# Side-chain replacements in a minibinder against an AraC effector-binding domain

The target is a bacterial AraC effector-binding domain-containing protein.

Target sequence: MDLKRQQIDAFTVAGLRVRTTNATEHQPETAKIGPMWGRFFGEELAESIPGKSANSPIYGVYSAYESDASGEFDITAGVAVNAPTKDFESVLIEAGEYLVFEAQGPLPDAVISTWGKIWKFFEENPQIQRRYVTDFEAYTGPESVSVCIGVR

Starting minibinder sequence: MSEYMRFYEEQMEQYEKLYERVDVKLKRLTGKDLKDFTFDDLQALASGNLTEEQRELIGDLFQMMSMHAMLRDYEARRQQ

Every binding outcome here is judged from a predicted structure, so both are computed rather than measured.

## Round 1: R72A

Binder Arg72, in helix 3, rests against target Trp119. The model predicts unaltered binding for R72A, so the starting sequence remains the working design. Alanine only grazes Trp119, while binder Gln63 and Met67 gain hydrogen bonds to the target. Either the arginine contributes little, or these gains offset its loss.

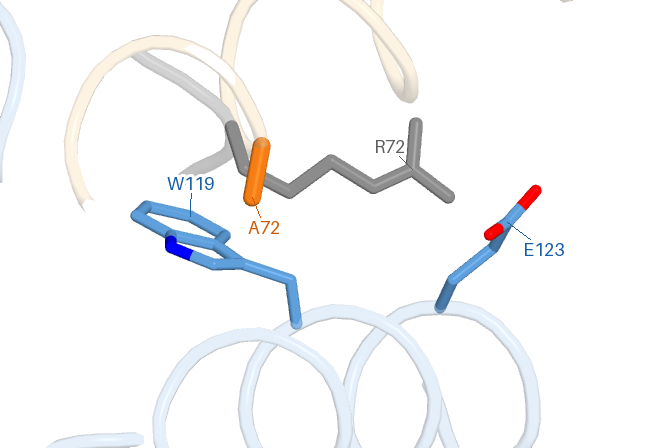
R72A beside target Trp119 and Glu123, with the old side chain gray, the new one orange and target residues blue. These views use one predicted model apiece and draw its polar contacts as dashes; the text goes by what most predictions agree on, which may be fewer bonds.

## Round 2: F37E

Binder Phe37 sits in a loop, its backbone hydrogen-bonded to that of target Leu107. Relative to the working design, F37E greatly reduces predicted binding and is dropped. The backbone bond survives and binder Arg55 leaves target Gly42, which hardly explains so large an effect. A charge may be costly beside the nonpolar target residues Leu107 and Pro108, or the ring may support the binder's loop.

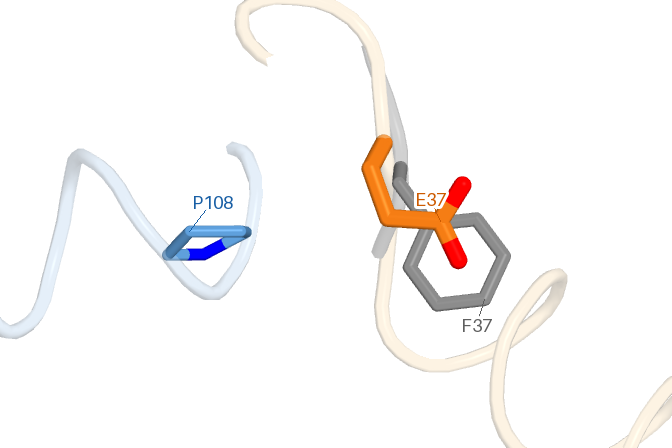
F37E beside target Pro108.

## Round 3: F62A

Binder Phe62, in helix 3, lies against target Trp37 and Phe41. In the prediction, F62A seems to hurt binding badly, and phenylalanine stays. The variant cannot be placed reliably on the target, so its contacts are unknown. Cutting a ring down to a methyl group probably leaves a cavity against this aromatic surface.

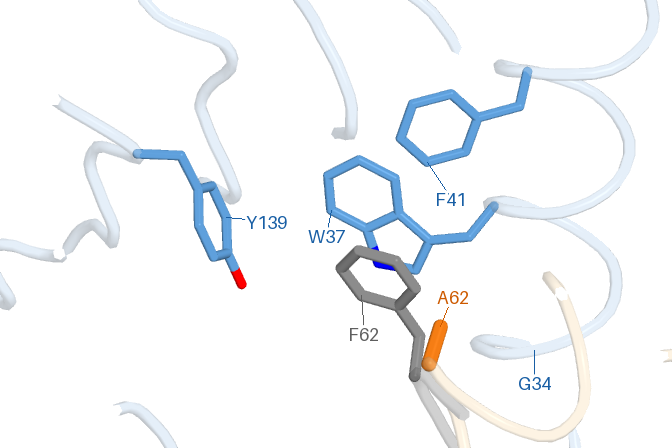
F62A among target Gly34, Trp37, Phe41 and Tyr139.

## Round 4: R55P

Binder Arg55, in helix 3, covers target Gly38 and Gly42. Modelled binding is about the same with R55P, which is not adopted. Proline keeps the Gly42 contact, and binder Phe39 gains contact with target Phe41 as binder Leu50 loses it. Proline usually disrupts helices, but is probably tolerated here because it sits near the start of one.

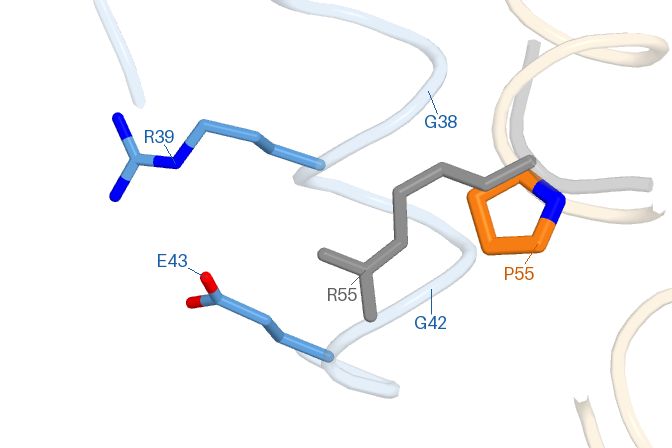
R55P near target Gly38, Arg39, Gly42 and Glu43.

## Round 5: A46Q

Binder Ala46, in helix 2, touches target Phe41. What A46Q does to predicted binding is reduce it, so alanine stays. Glutamine still meets Phe41, and binder Phe39 now does too, so lost contacts are no explanation. A larger, polar side chain may be awkward to bury against an aromatic ring.

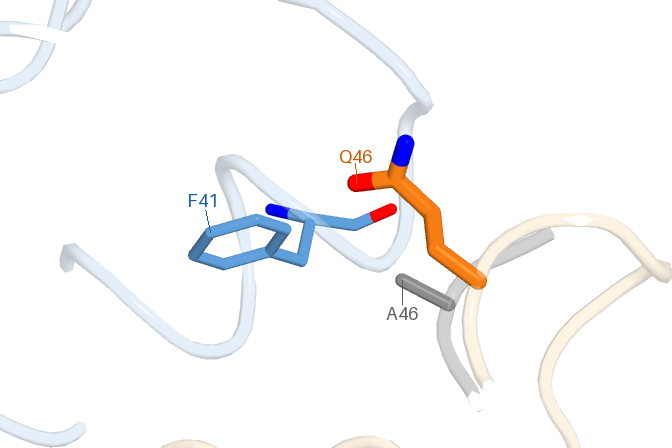
A46Q beside target Phe41.

## Round 6: F39Y

Binder Phe39, in helix 2, nestles among target Ile58, Leu107 and Tyr139 and shares a backbone hydrogen bond with target Pro142. F39Y looks neutral for computed binding and is not carried forward. Tyrosine keeps all of these except Ile58, while binder Gln63 gains contacts with target Glu25 and Gly34. The retained ring appears to do much the same job.

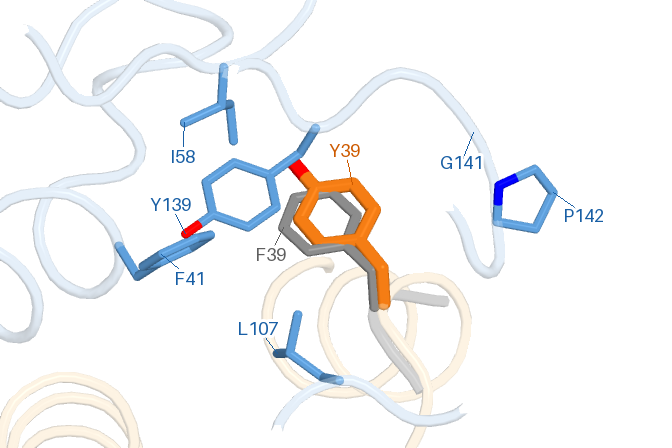
F39Y among target Phe41, Ile58, Leu107, Tyr139 and Pro142.

## Round 7: F39L

The same binder Phe39, with its ring against target Ile58, Leu107 and Tyr139, now becomes leucine. The model predicts severely impaired binding for F39L, and it is discarded. Leucine engages only target Pro142, and binder Tyr15, Asp40 and Leu50 also lose contacts. Since tyrosine is tolerated, the site seems to need the reach and flat face of a ring, which hydrophobicity alone cannot supply.

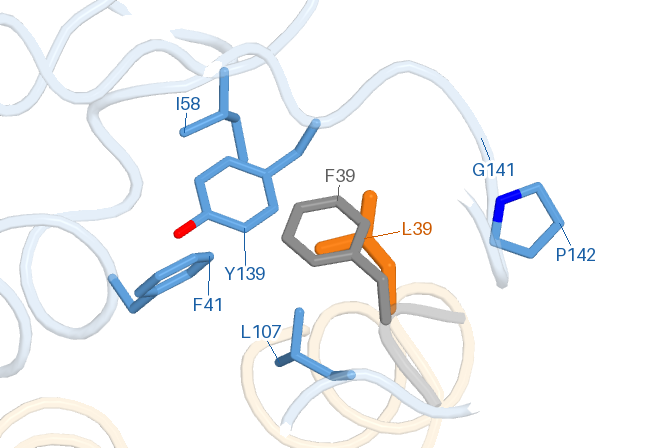
F39L among target Phe41, Ile58, Leu107, Tyr139 and Pro142.

## Round 8: L61Q

Binder Leu61, in helix 3, only brushes target Leu107 and Pro108. Compared with the working design, L61Q lowers predicted binding and is set aside. Glutamine retains a faint contact with Leu107, and binder Arg55 leaves target Gly38. These small changes explain little, but a polar amide may suit this nonpolar neighbourhood poorly or disturb the binder's own packing.

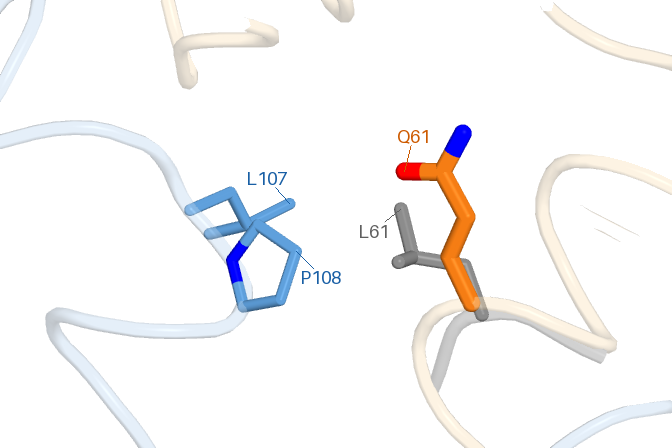
L61Q near target Leu107 and Pro108.

## Round 9: A69R

Binder Ala69, in helix 3, sits against target Trp115. In the model, A69R seems to help binding, and it joins the working design. Arginine keeps the Trp115 contact and extends to target Tyr62, lying against it and forming a hydrogen bond. Binder Gln63 also gains contacts with target Glu25 and Gly34, but those appear in neutral rounds too. The likelier cause is a long side chain delivering a hydrogen-bond donor where alanine cannot reach.

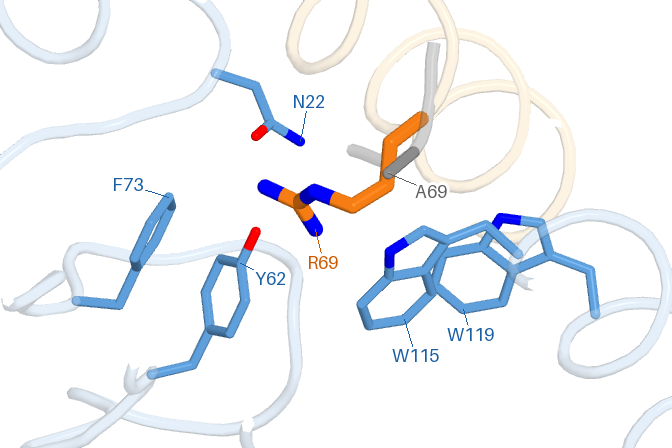
A69R among target Asn22, Tyr62, Phe73, Trp115 and Trp119.

## Round 10: D73W

Binder Asp73, in helix 3, contacts target Trp119. Computed binding for D73W is little different from that of the new working design, so aspartate stays. Tryptophan keeps Trp119 and adds target Ala69 and Ser70, but binder Phe62 leaves target Tyr139 and binder Gln63 loses hydrogen bonds. The local gains may be cancelled by these losses elsewhere.

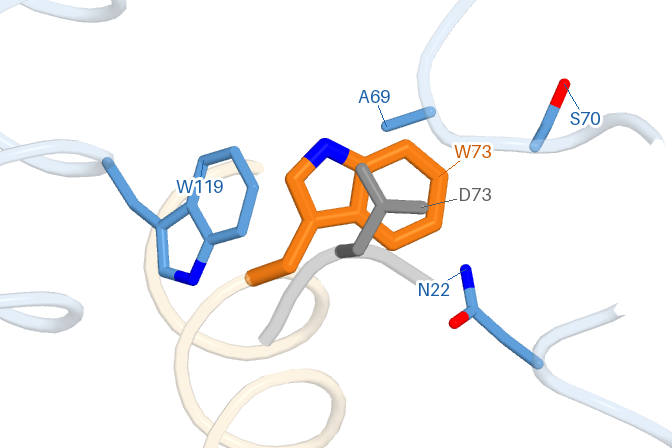
D73W near target Asn22, Ala69, Ser70 and Trp119.

## Round 11: R69K

Binder Arg69 lies against target Tyr62 and Trp115 and hydrogen-bonds to the tyrosine. R69K does essentially nothing to predicted binding, and the working design keeps arginine. Lysine preserves the hydrogen bond and the Trp115 contact and forms a salt bridge with target Glu137, while binder Phe62 and Gln63 lose some contacts. Either long, positively charged donor apparently serves.

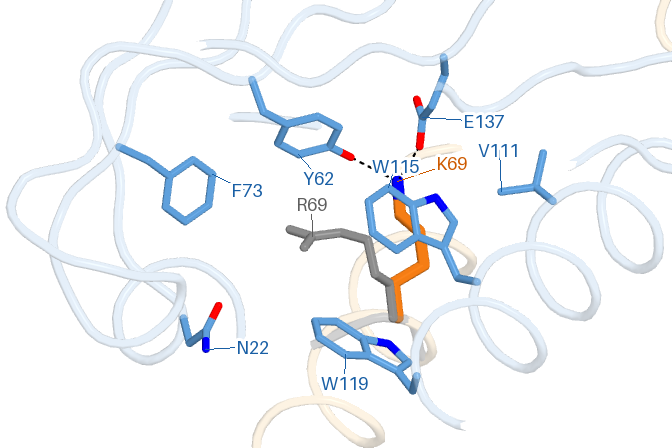
R69K among target Tyr62, Trp115, Trp119 and Glu137.

## Round 12: L34I

Binder Leu34, in a loop, leans on target Pro108. L34I seems binding-neutral in the prediction and is not retained. Isoleucine makes only glancing contact with Pro108, suggesting that a close fit matters little here, at least while the side chain stays hydrophobic.

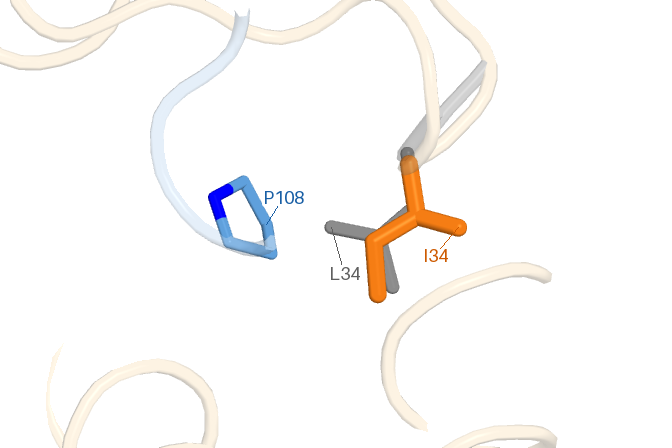
L34I beside target Pro108.

## Round 13: I58L

The binder's Ile58, in helix 3, presses against target Phe41. The model reports impaired binding for I58L, so isoleucine stays. Leucine still touches Phe41, but the binder shifts on the target. Binder Gln14 and Phe37 gain packing, while binder Thr38 leaves target Glu143 and binder Phe39 leaves the target's own Ile58. Leucine and isoleucine are equal in size but branch at different carbons, so shape probably helps set how the binder sits.

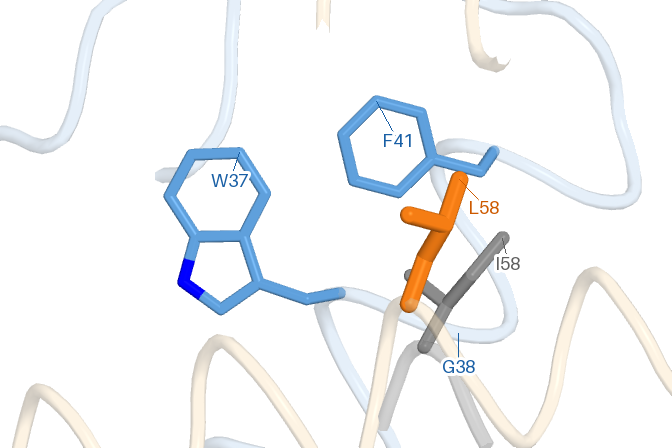
I58L near target Trp37, Gly38 and Phe41.

## Round 14: R77I

Binder Arg77, late in helix 3, forms a salt bridge with target Asp68 and touches target Ser70. Against the working design, R77I makes almost no difference to predicted binding and is not adopted. Isoleucine has no lasting contact with the target. The salt bridge may be worth little because water competes for charges at the edge of an interface.

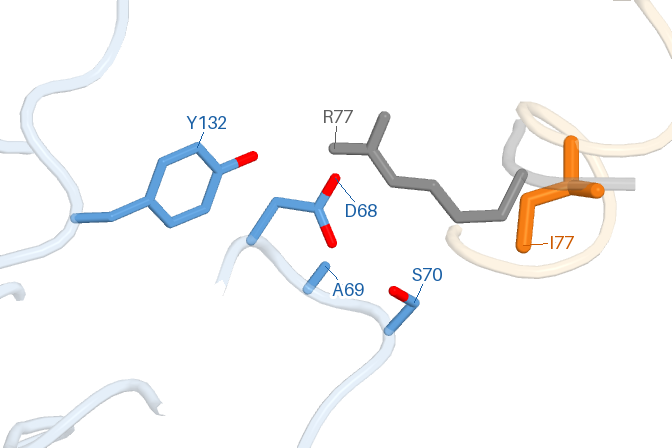
R77I near target Asp68, Ala69, Ser70 and Tyr132.

## Round 15: S66Y

Binder Ser66, in helix 3, touches target Ile33. S66Y appears to help modelled binding and enters the working design alongside A69R. Tyrosine keeps Ile33, adds packing with target Glu25 and Tyr62, and hydrogen-bonds to target Asn22. Elsewhere, binder Phe7 takes over from Met67 against target His26. The ring probably fills space that serine leaves empty while carrying its hydroxyl to a polar partner.

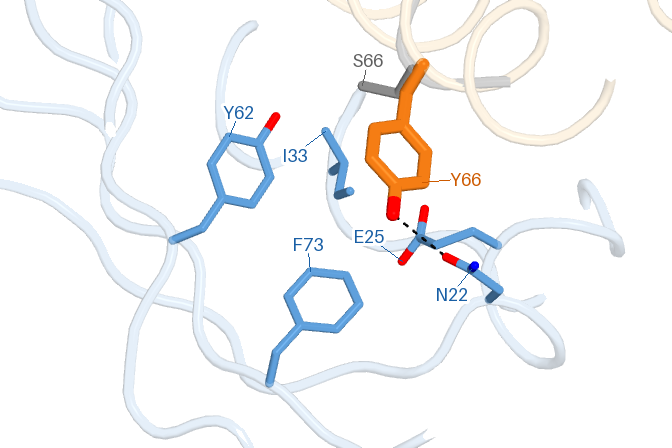
S66Y among target Asn22, Glu25, Ile33, Tyr62 and Phe73.

## Round 16: Q43K

Binder Gln43, in helix 2, just skims target Ile58. The prediction for Q43K is essentially unchanged binding, and glutamine stays. Lysine finds no consistent partner on the target, so this position probably contributes little with either residue.

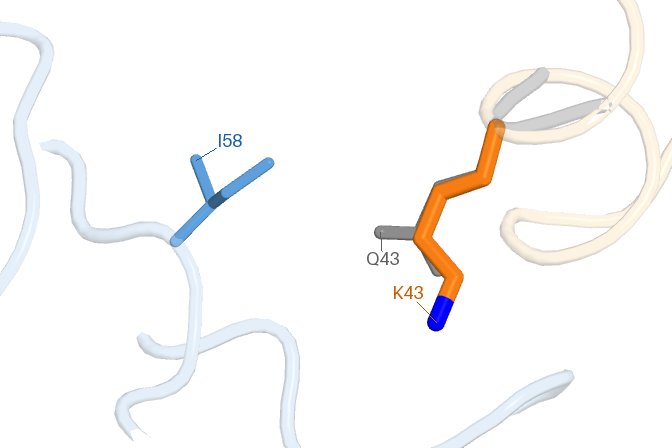
Q43K near target Ile58.

## Round 17: A76V

Binder Ala76, in helix 3, rests on target Trp119. A76V leaves computed binding about level with the working design and is not kept. Although larger, valine makes only marginal contact with Trp119, suggesting that there is no pocket here for its extra bulk to fill.

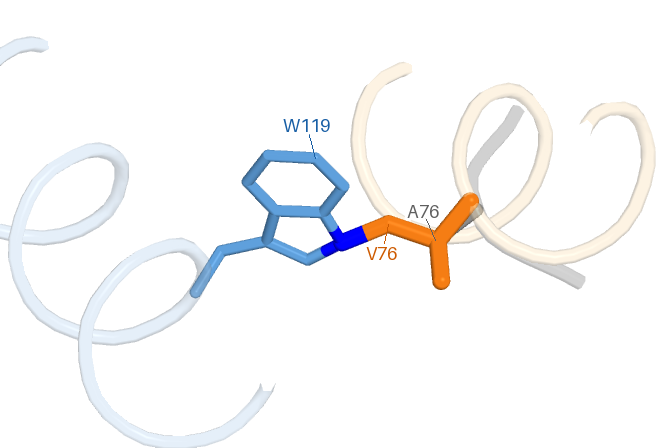
A76V beside target Trp119.

## Round 18: Q11A

Binder Gln11, in helix 1, lies against target His26 and hydrogen-bonds to it. Q11A seems neutral for predicted binding, so the working design stands. Alanine loses the bond and scarcely reaches His26, while binder Tyr66 gains contact with target Phe73. The hydrogen bond appears dispensable, perhaps because water can replace it.

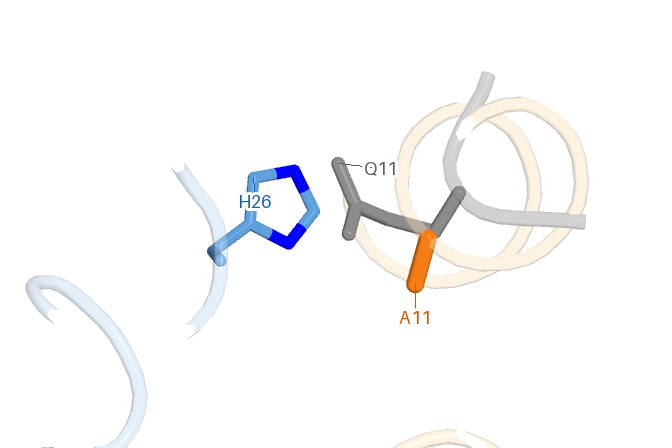
Q11A beside target His26.

## The final design

The best design carries A69R and S66Y. Its predicted binding is far better than that of the starting design, and its interface is modelled with confidence.

Final sequence: MSEYMRFYEEQMEQYEKLYERVDVKLKRLTGKDLKDFTFDDLQALASGNLTEEQRELIGDLFQMMYMHRMLRDYEARRQQ

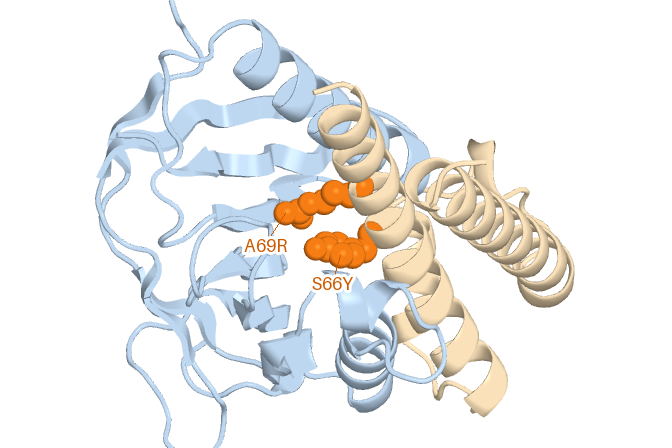
The whole final complex, with the target pale blue, the binder pale orange and the side chains that differ from the start as orange spheres.

## What this target wants from a binder

The predictions favor aromatic rings against the hydrophobic surface formed by target Trp37, Phe41, Leu107 and Tyr139. On the binder, that means phenylalanine at position 62 and phenylalanine or tyrosine at 39, supported by a small Ala46, the particular shape of Ile58, and nonpolar Phe37 and Leu61.

They also favor longer side chains where binder helix 3 faces target Tyr62. Tyrosine at binder position 66 combines packing with a hydrogen bond to target Asn22, and arginine or lysine at 69 lies along target Trp115 while bonding to Tyr62. The replacements tried at binder positions 11, 34, 43, 55, 72, 73, 76 and 77 change predicted binding little, even when a hydrogen bond or salt bridge disappears.

The changes to avoid in the binder, according to the predictions, are removing the ring at 39 or 62, placing glutamate at 37, introducing glutamine at 46 or 61, and exchanging isoleucine for leucine at 58.